The target is the low molecular weight protein arginine phosphatase from Candidatus Epulonipiscium sp.

Target sequence: MMRKILFVCTGNTCRSPMAQALAQHEFEKIDNQVEFFSRGLAVFAPSPPSKNALLIMQQYELDISYHQATQIQEEDIQVADLVLTMTREHKQYLTHHYPQWEYKVFTLKEYVEQEELDILDPFGGSLQTYQECAKDLQKQIILLSQKIK

Starting minibinder sequence: QMVDIIWELTPILFAAAKEGLPKSDIKELKEIVEELAKEGNYKSMLMQMLEFLDRLEEKADEEEEEEEDQ

Modelled complex:
């Protein structure tokens, strides 16, 4: 039974904290007790989520202000039952340096069997760009909740 | 390979986060990362490294200004 899922993006301030919050919310709605957490590939100091990520999550009635960007460590991969990256590039980076964990590392879209494999990076974009990213993430997370019962 | 270079840069940047770096070393690392970012692969990670190095440089400049004011 799957218990713990890790989302990964580059900075852990935009896509992966939004994915974490959306996933925790969606799985709570169906009484599925999977725990979600998130990490970044290039995080050299803790920082809060981006302003637009905070604002968009508020539109979903989710508060992610508690989140601090955190660099991924091998221990995070070890404890996760499944690792879901936002892009193929993230996946390639992790599997290149951690080939022993390749069997549990997928892009989110790959795992839910979508043809497009990347969640577009909203960084530097408008609030509308973040809205589109969150909408895409929510779609994939609903599919994830249907696949993991 | 770019993925290996990024892997080797990561602990250098972590050490810099803990101990700081001389301004000349910060500038040298920024030039290296900027040149790598032109190649296209792993650009988001390299931009995060550059953003961090920019913050380190800014912090070093502020510390110099405070010492001169004292």
């Amino acid at each position: 039974m799957m218990r713990k899922i890790l989302f990964v993006c580059t900075g852990n301030t935009c896509r992966s904290p939004m994915a974490q919050a959306l996933a925790q919310h969606e799985f709570e709605k169906i009484d599925n007790q999977v725990e979600f957490f998130s990490r970044g590939l290039a995080v050299f100091a803790p920082s809060p989520p981006s302003k637009n990520a905070l604002l968009i999550m508020q539109q979903y009635e989710l508060d992610i202000s508690y989140h601090q960007a955190t660099q991924i460590q091998e221990e995070d991969i070890q404890v996760a039952d499944l690792v879901l990256t936002m892009t193929r590039e993230h996946k390639q980076y992790l599997t290149h340096h951690y080939p022993q964990w390749e069997y549990k590392v997928f892009t989110l879209k790959e795992y839910v069997e979508q043809e497009e494999l990347d969640i577009l990076d909203p960084f530097g974009g408008s609030l509308q760009t973040y809205q589109e990213c969150a909408k895409d993430l929510q779609k994939q997370i609903i599919l994830l909740s249907q696949k993991i019962k | 390979q770019m993925v290996d270079i990024i892997w080797e840069l990561t602990p250098i940047l972590f050490a810099a986060a803990k101990e700081g770096l001389p301004k000349s070393d910060i500038k040298e690392l920024k030039e290296i990362v900027e040149e790598l970012a032109k190649e296209g692969n792993y650009k988001s990670m390299l931009m995060q490294m550059l953003e961090f190095l920019d913050r380190l440089e800014e912090k070093a400049d502020e510390e110099e200004e405070e010492e001169e004011d004292q």

All structures and binding effects here are predicted from computer models, not measured.

The first mutant changes the binder's Gln1 to Asp, Leu13 to Gly, Lys43 to Tyr and Glu51 to Arg. Leu13 rests against target Phe44, while Gln1, Lys43 and Glu51 only graze target His96, Glu89 and Phe123, respectively. Modeling suggests that these mutations greatly loosen binding versus the parent sequence, meaning the best design so far. No reliable bound arrangement emerges. Glycine may remove useful packing and destabilize the first helix, but its effect is not isolated.

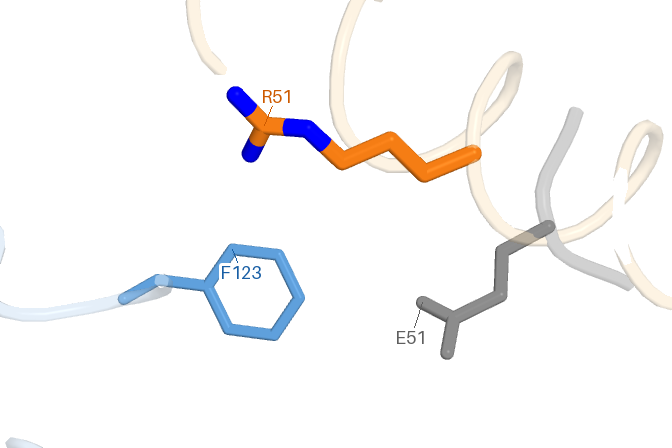
Glu51 to Arg beside target Phe123, with the old side chain gray, the new one orange and the target blue. Only one of the repeated predictions is pictured each time, with dashes for its possible hydrogen bonds; the text follows the consensus of the predictions, so the two can differ.

Next, binder Gln48, which lies against target Ala42 from the third helix, changes to Ile. Under this mutation, the interface is predicted to become much weaker. The binder's placement is uncertain, so contacts offer no explanation, though a nonpolar side chain that branches near the backbone may fit this site poorly.

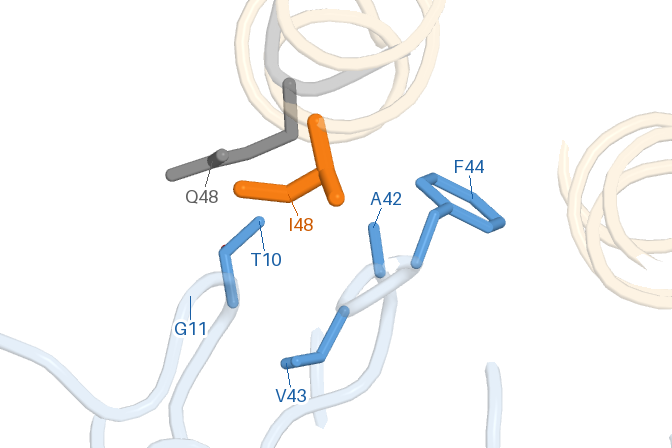
Gln48 to Ile, overlaid on the parent pose, with target Thr10, Gly11 and Ala42.

In the binder's first helix, Ile6 touches target Tyr93. For the Ile6 to Leu mutant, predicted affinity rises. Leucine meets the same ring, and binder Val3 stops packing against target His97, so the contacts do not explain the gain. Leucine's greater preference for helices may contribute. Leu6 joins the parent sequence.

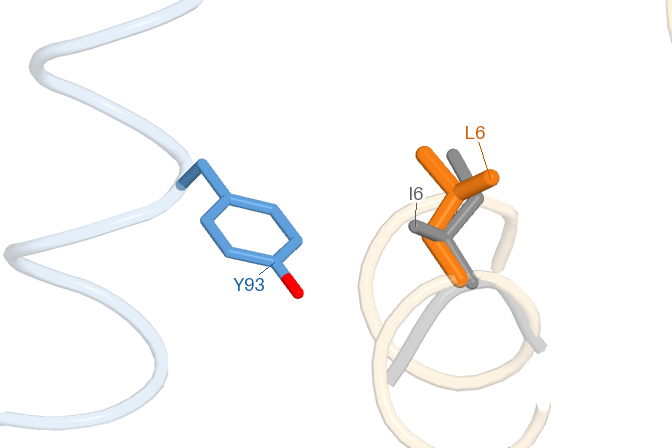
Ile6 to Leu beside target Tyr93.

Tyr42 to Leu alters a binder loop residue that packs against target Glu89 and Tyr93, hydrogen-bonds to target Gln92, and bonds to Glu89 through its own backbone. The model suggests that this mutation sharply loosens binding. No dependable pose is found, perhaps because leucine lacks both the broad ring and the hydroxyl that suit this partly polar target helix.

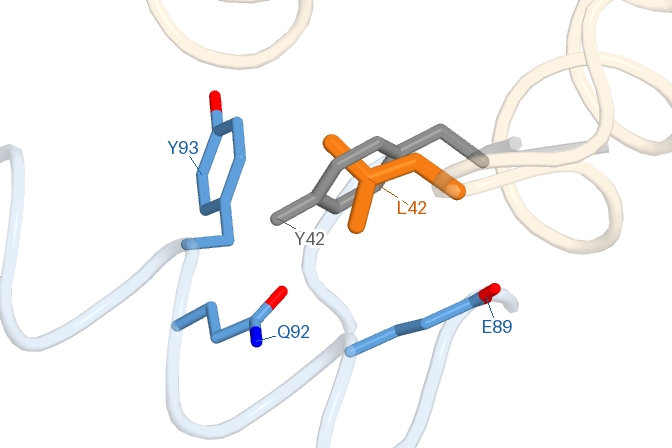
Tyr42 to Leu with target Glu89, Gln92 and Tyr93.

Binder Phe14, in the first helix, contacts target Phe44 and Gln71. Under Phe14 to His, the interface is expected to become stronger. Histidine keeps both contacts and adds hydrogen bonds to target Gln71 and the backbone of target Val43, while binder Met45 picks up target Ala42. A ring with polar nitrogens probably suits this mixed surface better than a purely hydrocarbon one. His14 is carried forward.

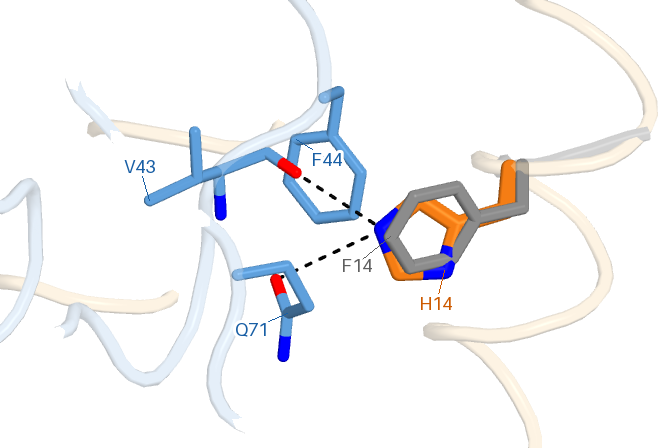
Phe14 to His with target Val43, Phe44 and Gln71.

The next mutant combines Trp7 to Leu, His14 to Asn, Tyr42 to Leu and Met45 to Arg. Binder Trp7 lies against target Tyr93, His97 and Tyr98, and Met45 against target Thr10, Leu41, Ala42 and Tyr93. His14 and Tyr42 hold their sites at target Phe44 and Glu89. Predicted affinity falls steeply, and no trustworthy complex forms. Tyr42 to Leu is already damaging alone, so the cost of the others is unknown.

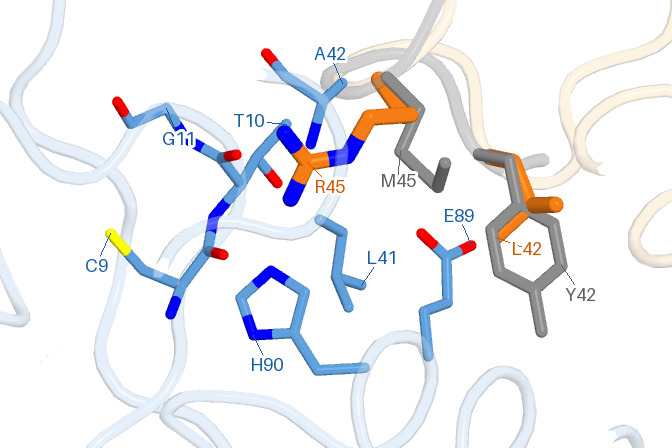
Met45 to Arg and Tyr42 to Leu, overlaid on the parent pose, near target Thr10, Leu41 and Glu89.

Leu13 to Asn replaces a first-helix contact with target Phe44. Modeling suggests that this mutation greatly loosens binding, leaving the binder's position unresolved. The phenyl ring likely needs a hydrophobic partner, which neither asparagine nor the earlier glycine supplies.

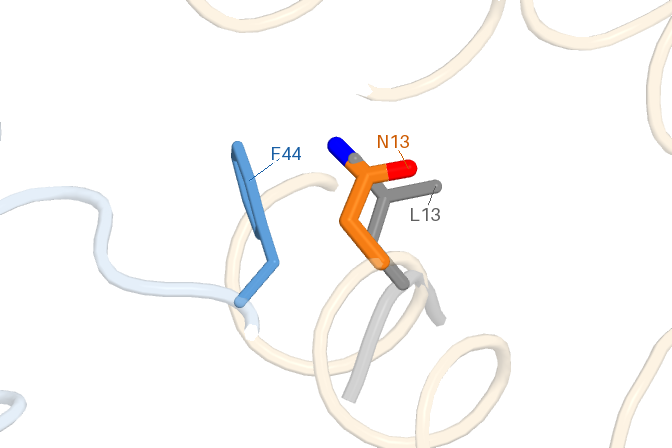
Leu13 to Asn beside target Phe44.

Binder Tyr42, which hydrogen-bonds to target Glu89 and packs against it and Tyr93, now changes to Gln. The modeled interface becomes much weaker. Glutamine still touches Glu89 but loses the hydrogen bonds and the Tyr93 contact. Together with the leucine result, this implies that neither polarity nor hydrophobicity alone replaces tyrosine.

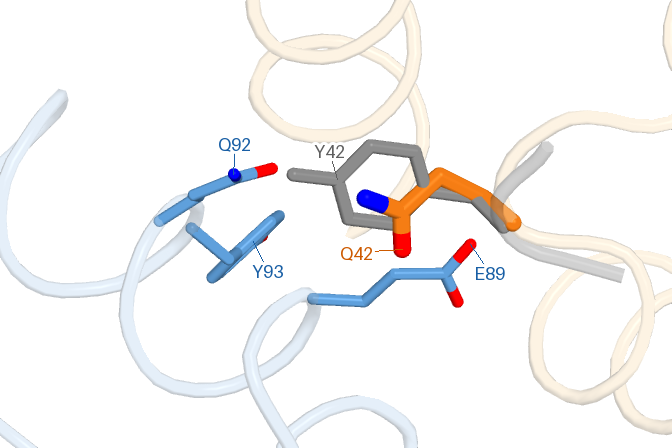
Tyr42 to Gln with target Glu89, Gln92 and Tyr93.

Glu67 to Asp shortens a residue near the binder's C-terminus that has no lasting target contact. Predicted affinity stays about level. Aspartate also makes no steady contact, which probably explains the result, although a hydrogen bond appears between binder Tyr42 and target Gln92. The parent sequence keeps Glu67.

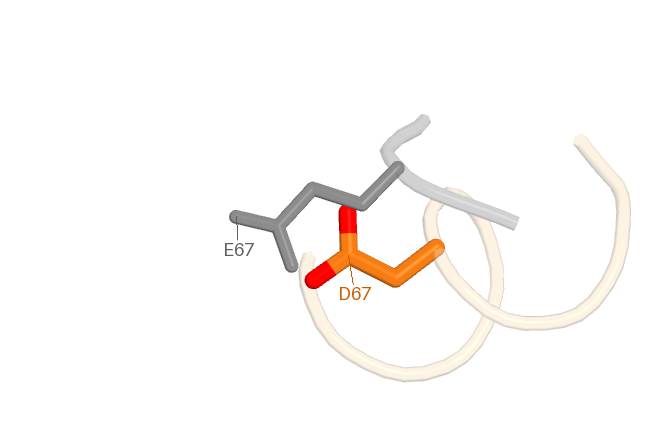
Glu67 to Asp, with no target residue close enough to draw.

Met45 to Ile changes the third-helix residue nestled among target Thr10, Leu41, Ala42 and Tyr93. The modeled complex suggests that this loosens binding. Isoleucine reaches only Leu41 and Tyr93, and hydrogen bonds disappear from binder His14 to target Gln71 and from binder Tyr42 to the target Glu89 backbone. Methionine's longer, flexible chain seems to fill this space better.

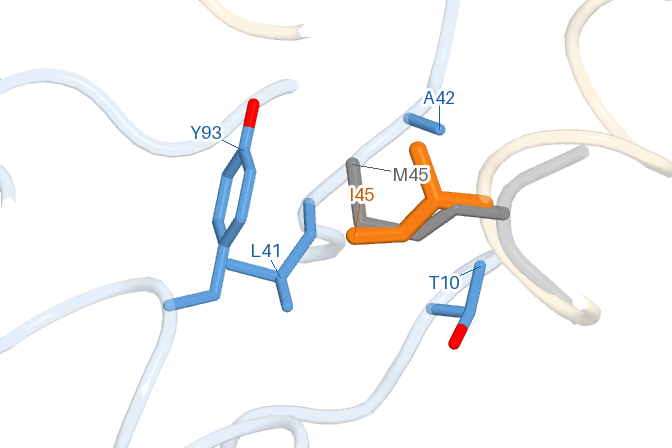
Met45 to Ile among target Thr10, Leu41, Ala42 and Tyr93.

Leu13 to Val, His14 to Tyr, Asn41 to Tyr and Phe52 to Arg come together. Binder Leu13, His14 and Phe52 all touch target Phe44, whereas Asn41 only brushes target Glu89. The interface is predicted to become far weaker. The Phe44 contacts persist, and Tyr14 reaches target Ala45 and Pro46, but histidine's hydrogen bonds vanish, as does the bond from binder Ser44 to target Thr10. Simply touching Phe44 appears insufficient, though no single mutation can be blamed.

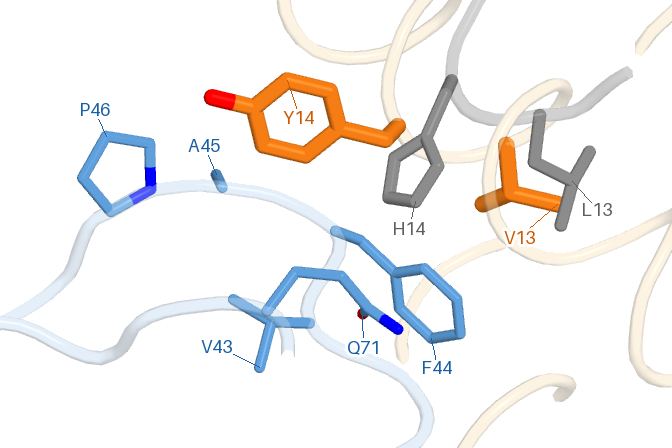
His14 to Tyr and Leu13 to Val with target Val43, Phe44, Ala45, Pro46 and Gln71.

Another mutant carries Gln1 to Ser, Val3 to Glu, Ala15 to Lys and Gln48 to His. Binder Val3 packs against target Tyr93 and His96 and bonds through its backbone to His97. Gln48 touches target Thr10 and Ala42, while Gln1 and Ala15 have no steady partners. Computed affinity rises relative to the parent sequence. Glu3 preserves valine's contacts, Ser1 grazes target His96, His48 lies against target Thr10 and Gly11, and Lys15 stays free. Binder Tyr42 shifts a hydrogen bond from the backbone of target Glu89 to that of Tyr93. A subtly better fit is plausible, but the credit cannot be divided. All four mutations are carried forward.

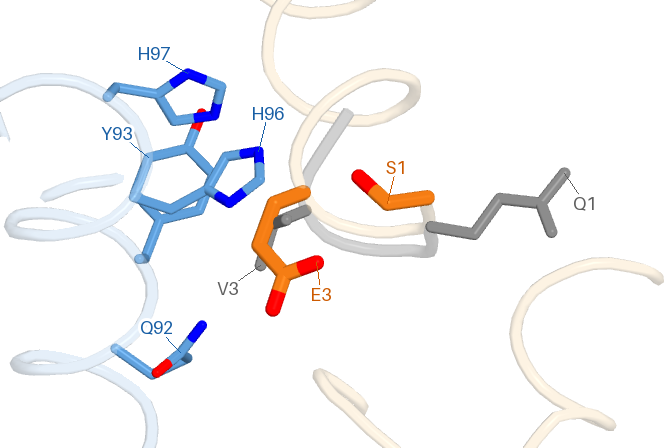
Val3 to Glu and Gln1 to Ser with target Gln92, Tyr93, His96 and His97.

Next come Ala37 to Leu, Glu39 to Gln, Met45 to Glu and Glu62 to Ala. Of these binder residues, only Met45 steadily contacts the target, at Thr10, Leu41 and Tyr93. The modeled complex suggests much looser binding. Glu45 hydrogen-bonds to target Thr10 and His90 but sits near the negative charge of target Glu89, and binder Trp7 loses target Tyr93. Repulsion and the cost of burying a charge may outweigh the new bonds, although the other mutations could also affect the fold.

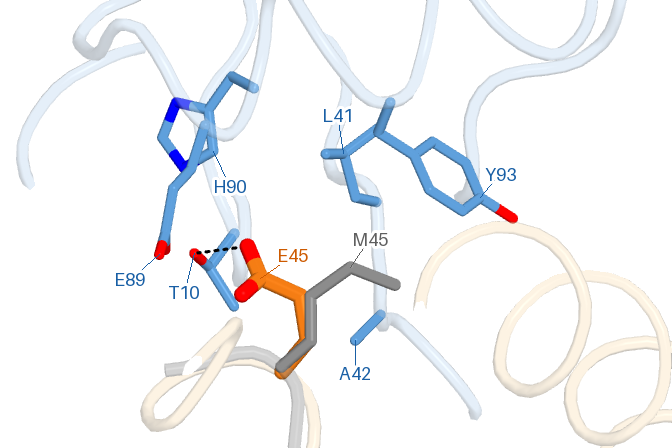
Met45 to Glu with target Thr10, Glu89, His90 and Tyr93.

Binder Ser44, in the third helix, touches and hydrogen-bonds to target Thr10. Under Ser44 to Ala, the predicted interface becomes neither clearly stronger nor weaker. Alanine keeps the packing without the bond, suggesting that the hydroxyl adds little. The parent sequence retains Ser44.

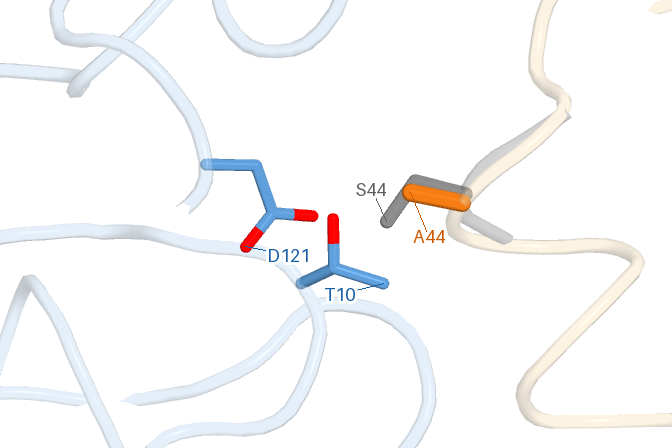
Ser44 to Ala with target Thr10 and Asp121.

Glu68 to Gly removes a side chain near the binder's C-terminus that has no stable target partner. Expected affinity stays roughly level. Glycine gains no contact, and this end of the helix is probably too remote to matter. The mutation is not kept.

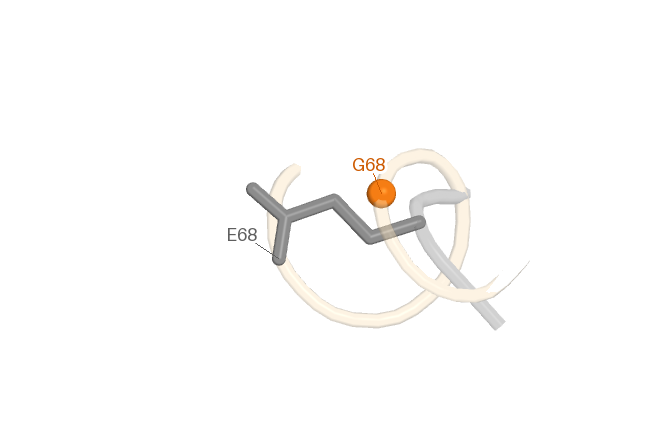
Glu68 to Gly, with no target residue near enough to show.

The next mutant has Trp7 to Phe, Ala17 to Trp, His48 to Tyr and Phe52 to Glu. Binder Trp7 contacts target Tyr93, His97 and Tyr98, and His48 meets target Thr10 and Gly11. Phe52 rests on target Phe44, which Ala17 only skims. The model suggests that binding loosens greatly. Trp17 and Tyr48 spread over more of the target, but Phe7 keeps only His97, Glu52 puts a charge against Phe44, and binder His14 loses its contacts. Added bulk may displace established interactions, though the individual effects are unresolved.

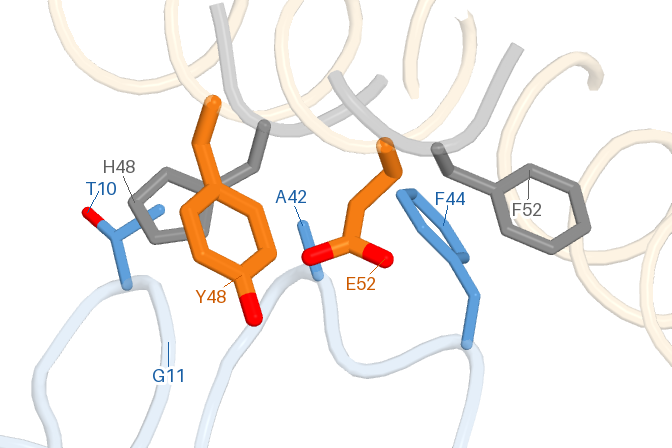
His48 to Tyr and Phe52 to Glu with target Thr10, Gly11, Ala42 and Phe44.

Glu3 to Gln, Asp4 to Val, Tyr42 to Lys and Lys43 to Leu all face the same target helix. Binder Glu3 contacts target Tyr93, His96 and His97, and Asp4 hydrogen-bonds to His96. Tyr42 engages target Glu89 and Tyr93, while Lys43 grazes Glu89. The interface is predicted to become much weaker. Gln3 moves to target Glu89, the other new residues make no steady contact, and binder Met47 meets target Phe123. The binder appears to shift when these attachments change together.

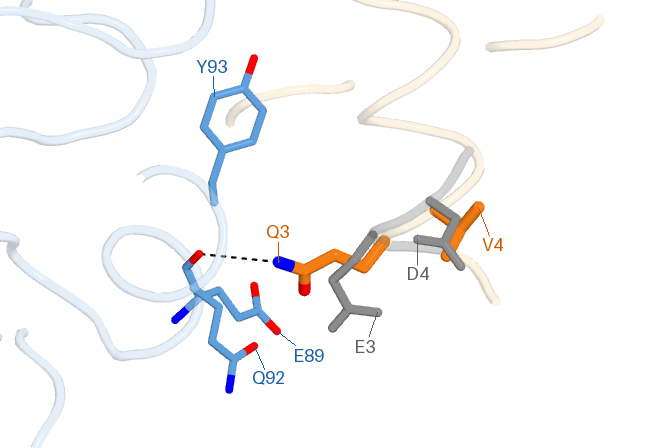
Glu3 to Gln and Asp4 to Val near target Glu89, Gln92 and Tyr93, with the parent overlaid on the mutant's pose.

The best design overall carries Gln1 to Ser, Val3 to Glu, Ile6 to Leu, Phe14 to His, Ala15 to Lys and Gln48 to His. Its interface is modeled with confidence, and it is predicted to bind far better than the starting design.

Final minibinder sequence: SMEDILWELTPILHKAAKEGLPKSDIKELKEIVEELAKEGNYKSMLMHMLEFLDRLEEKADEEEEEEEDQ

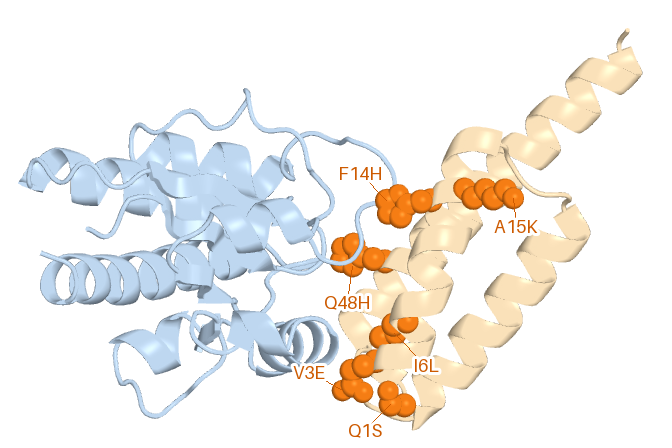
The final complex, with the target pale blue, the binder pale orange and the mutated side chains as orange spheres.

The predictions favor a binder that surrounds two target rings, Tyr93 and Phe44. Around Tyr93, they prefer leucine at binder position 6, tyrosine at 42 and a long, uncharged methionine at 45. Binder Trp7 adds broad aromatic packing, and Glu3 and Asp4 engage target His96, although these positions are changed only in combination. Around Phe44, the predictions favor hydrophobic Leu13 and a hydrogen-bonding histidine at 14, with binder Met49 and Phe52 completing the nonpolar cover. Near target Thr10 and Gly11, serine or alanine serves at binder position 44, and glutamine or histidine fits at 48.

The models argue against replacing binder Tyr42, putting a small polar residue at 13, or placing isoleucine at 45 or 48. With less certainty, they also disfavor charges at 45 and 52, and extra bulk that comes at the expense of His14's contacts. The changes tried near the binder's C-terminus make little predicted difference.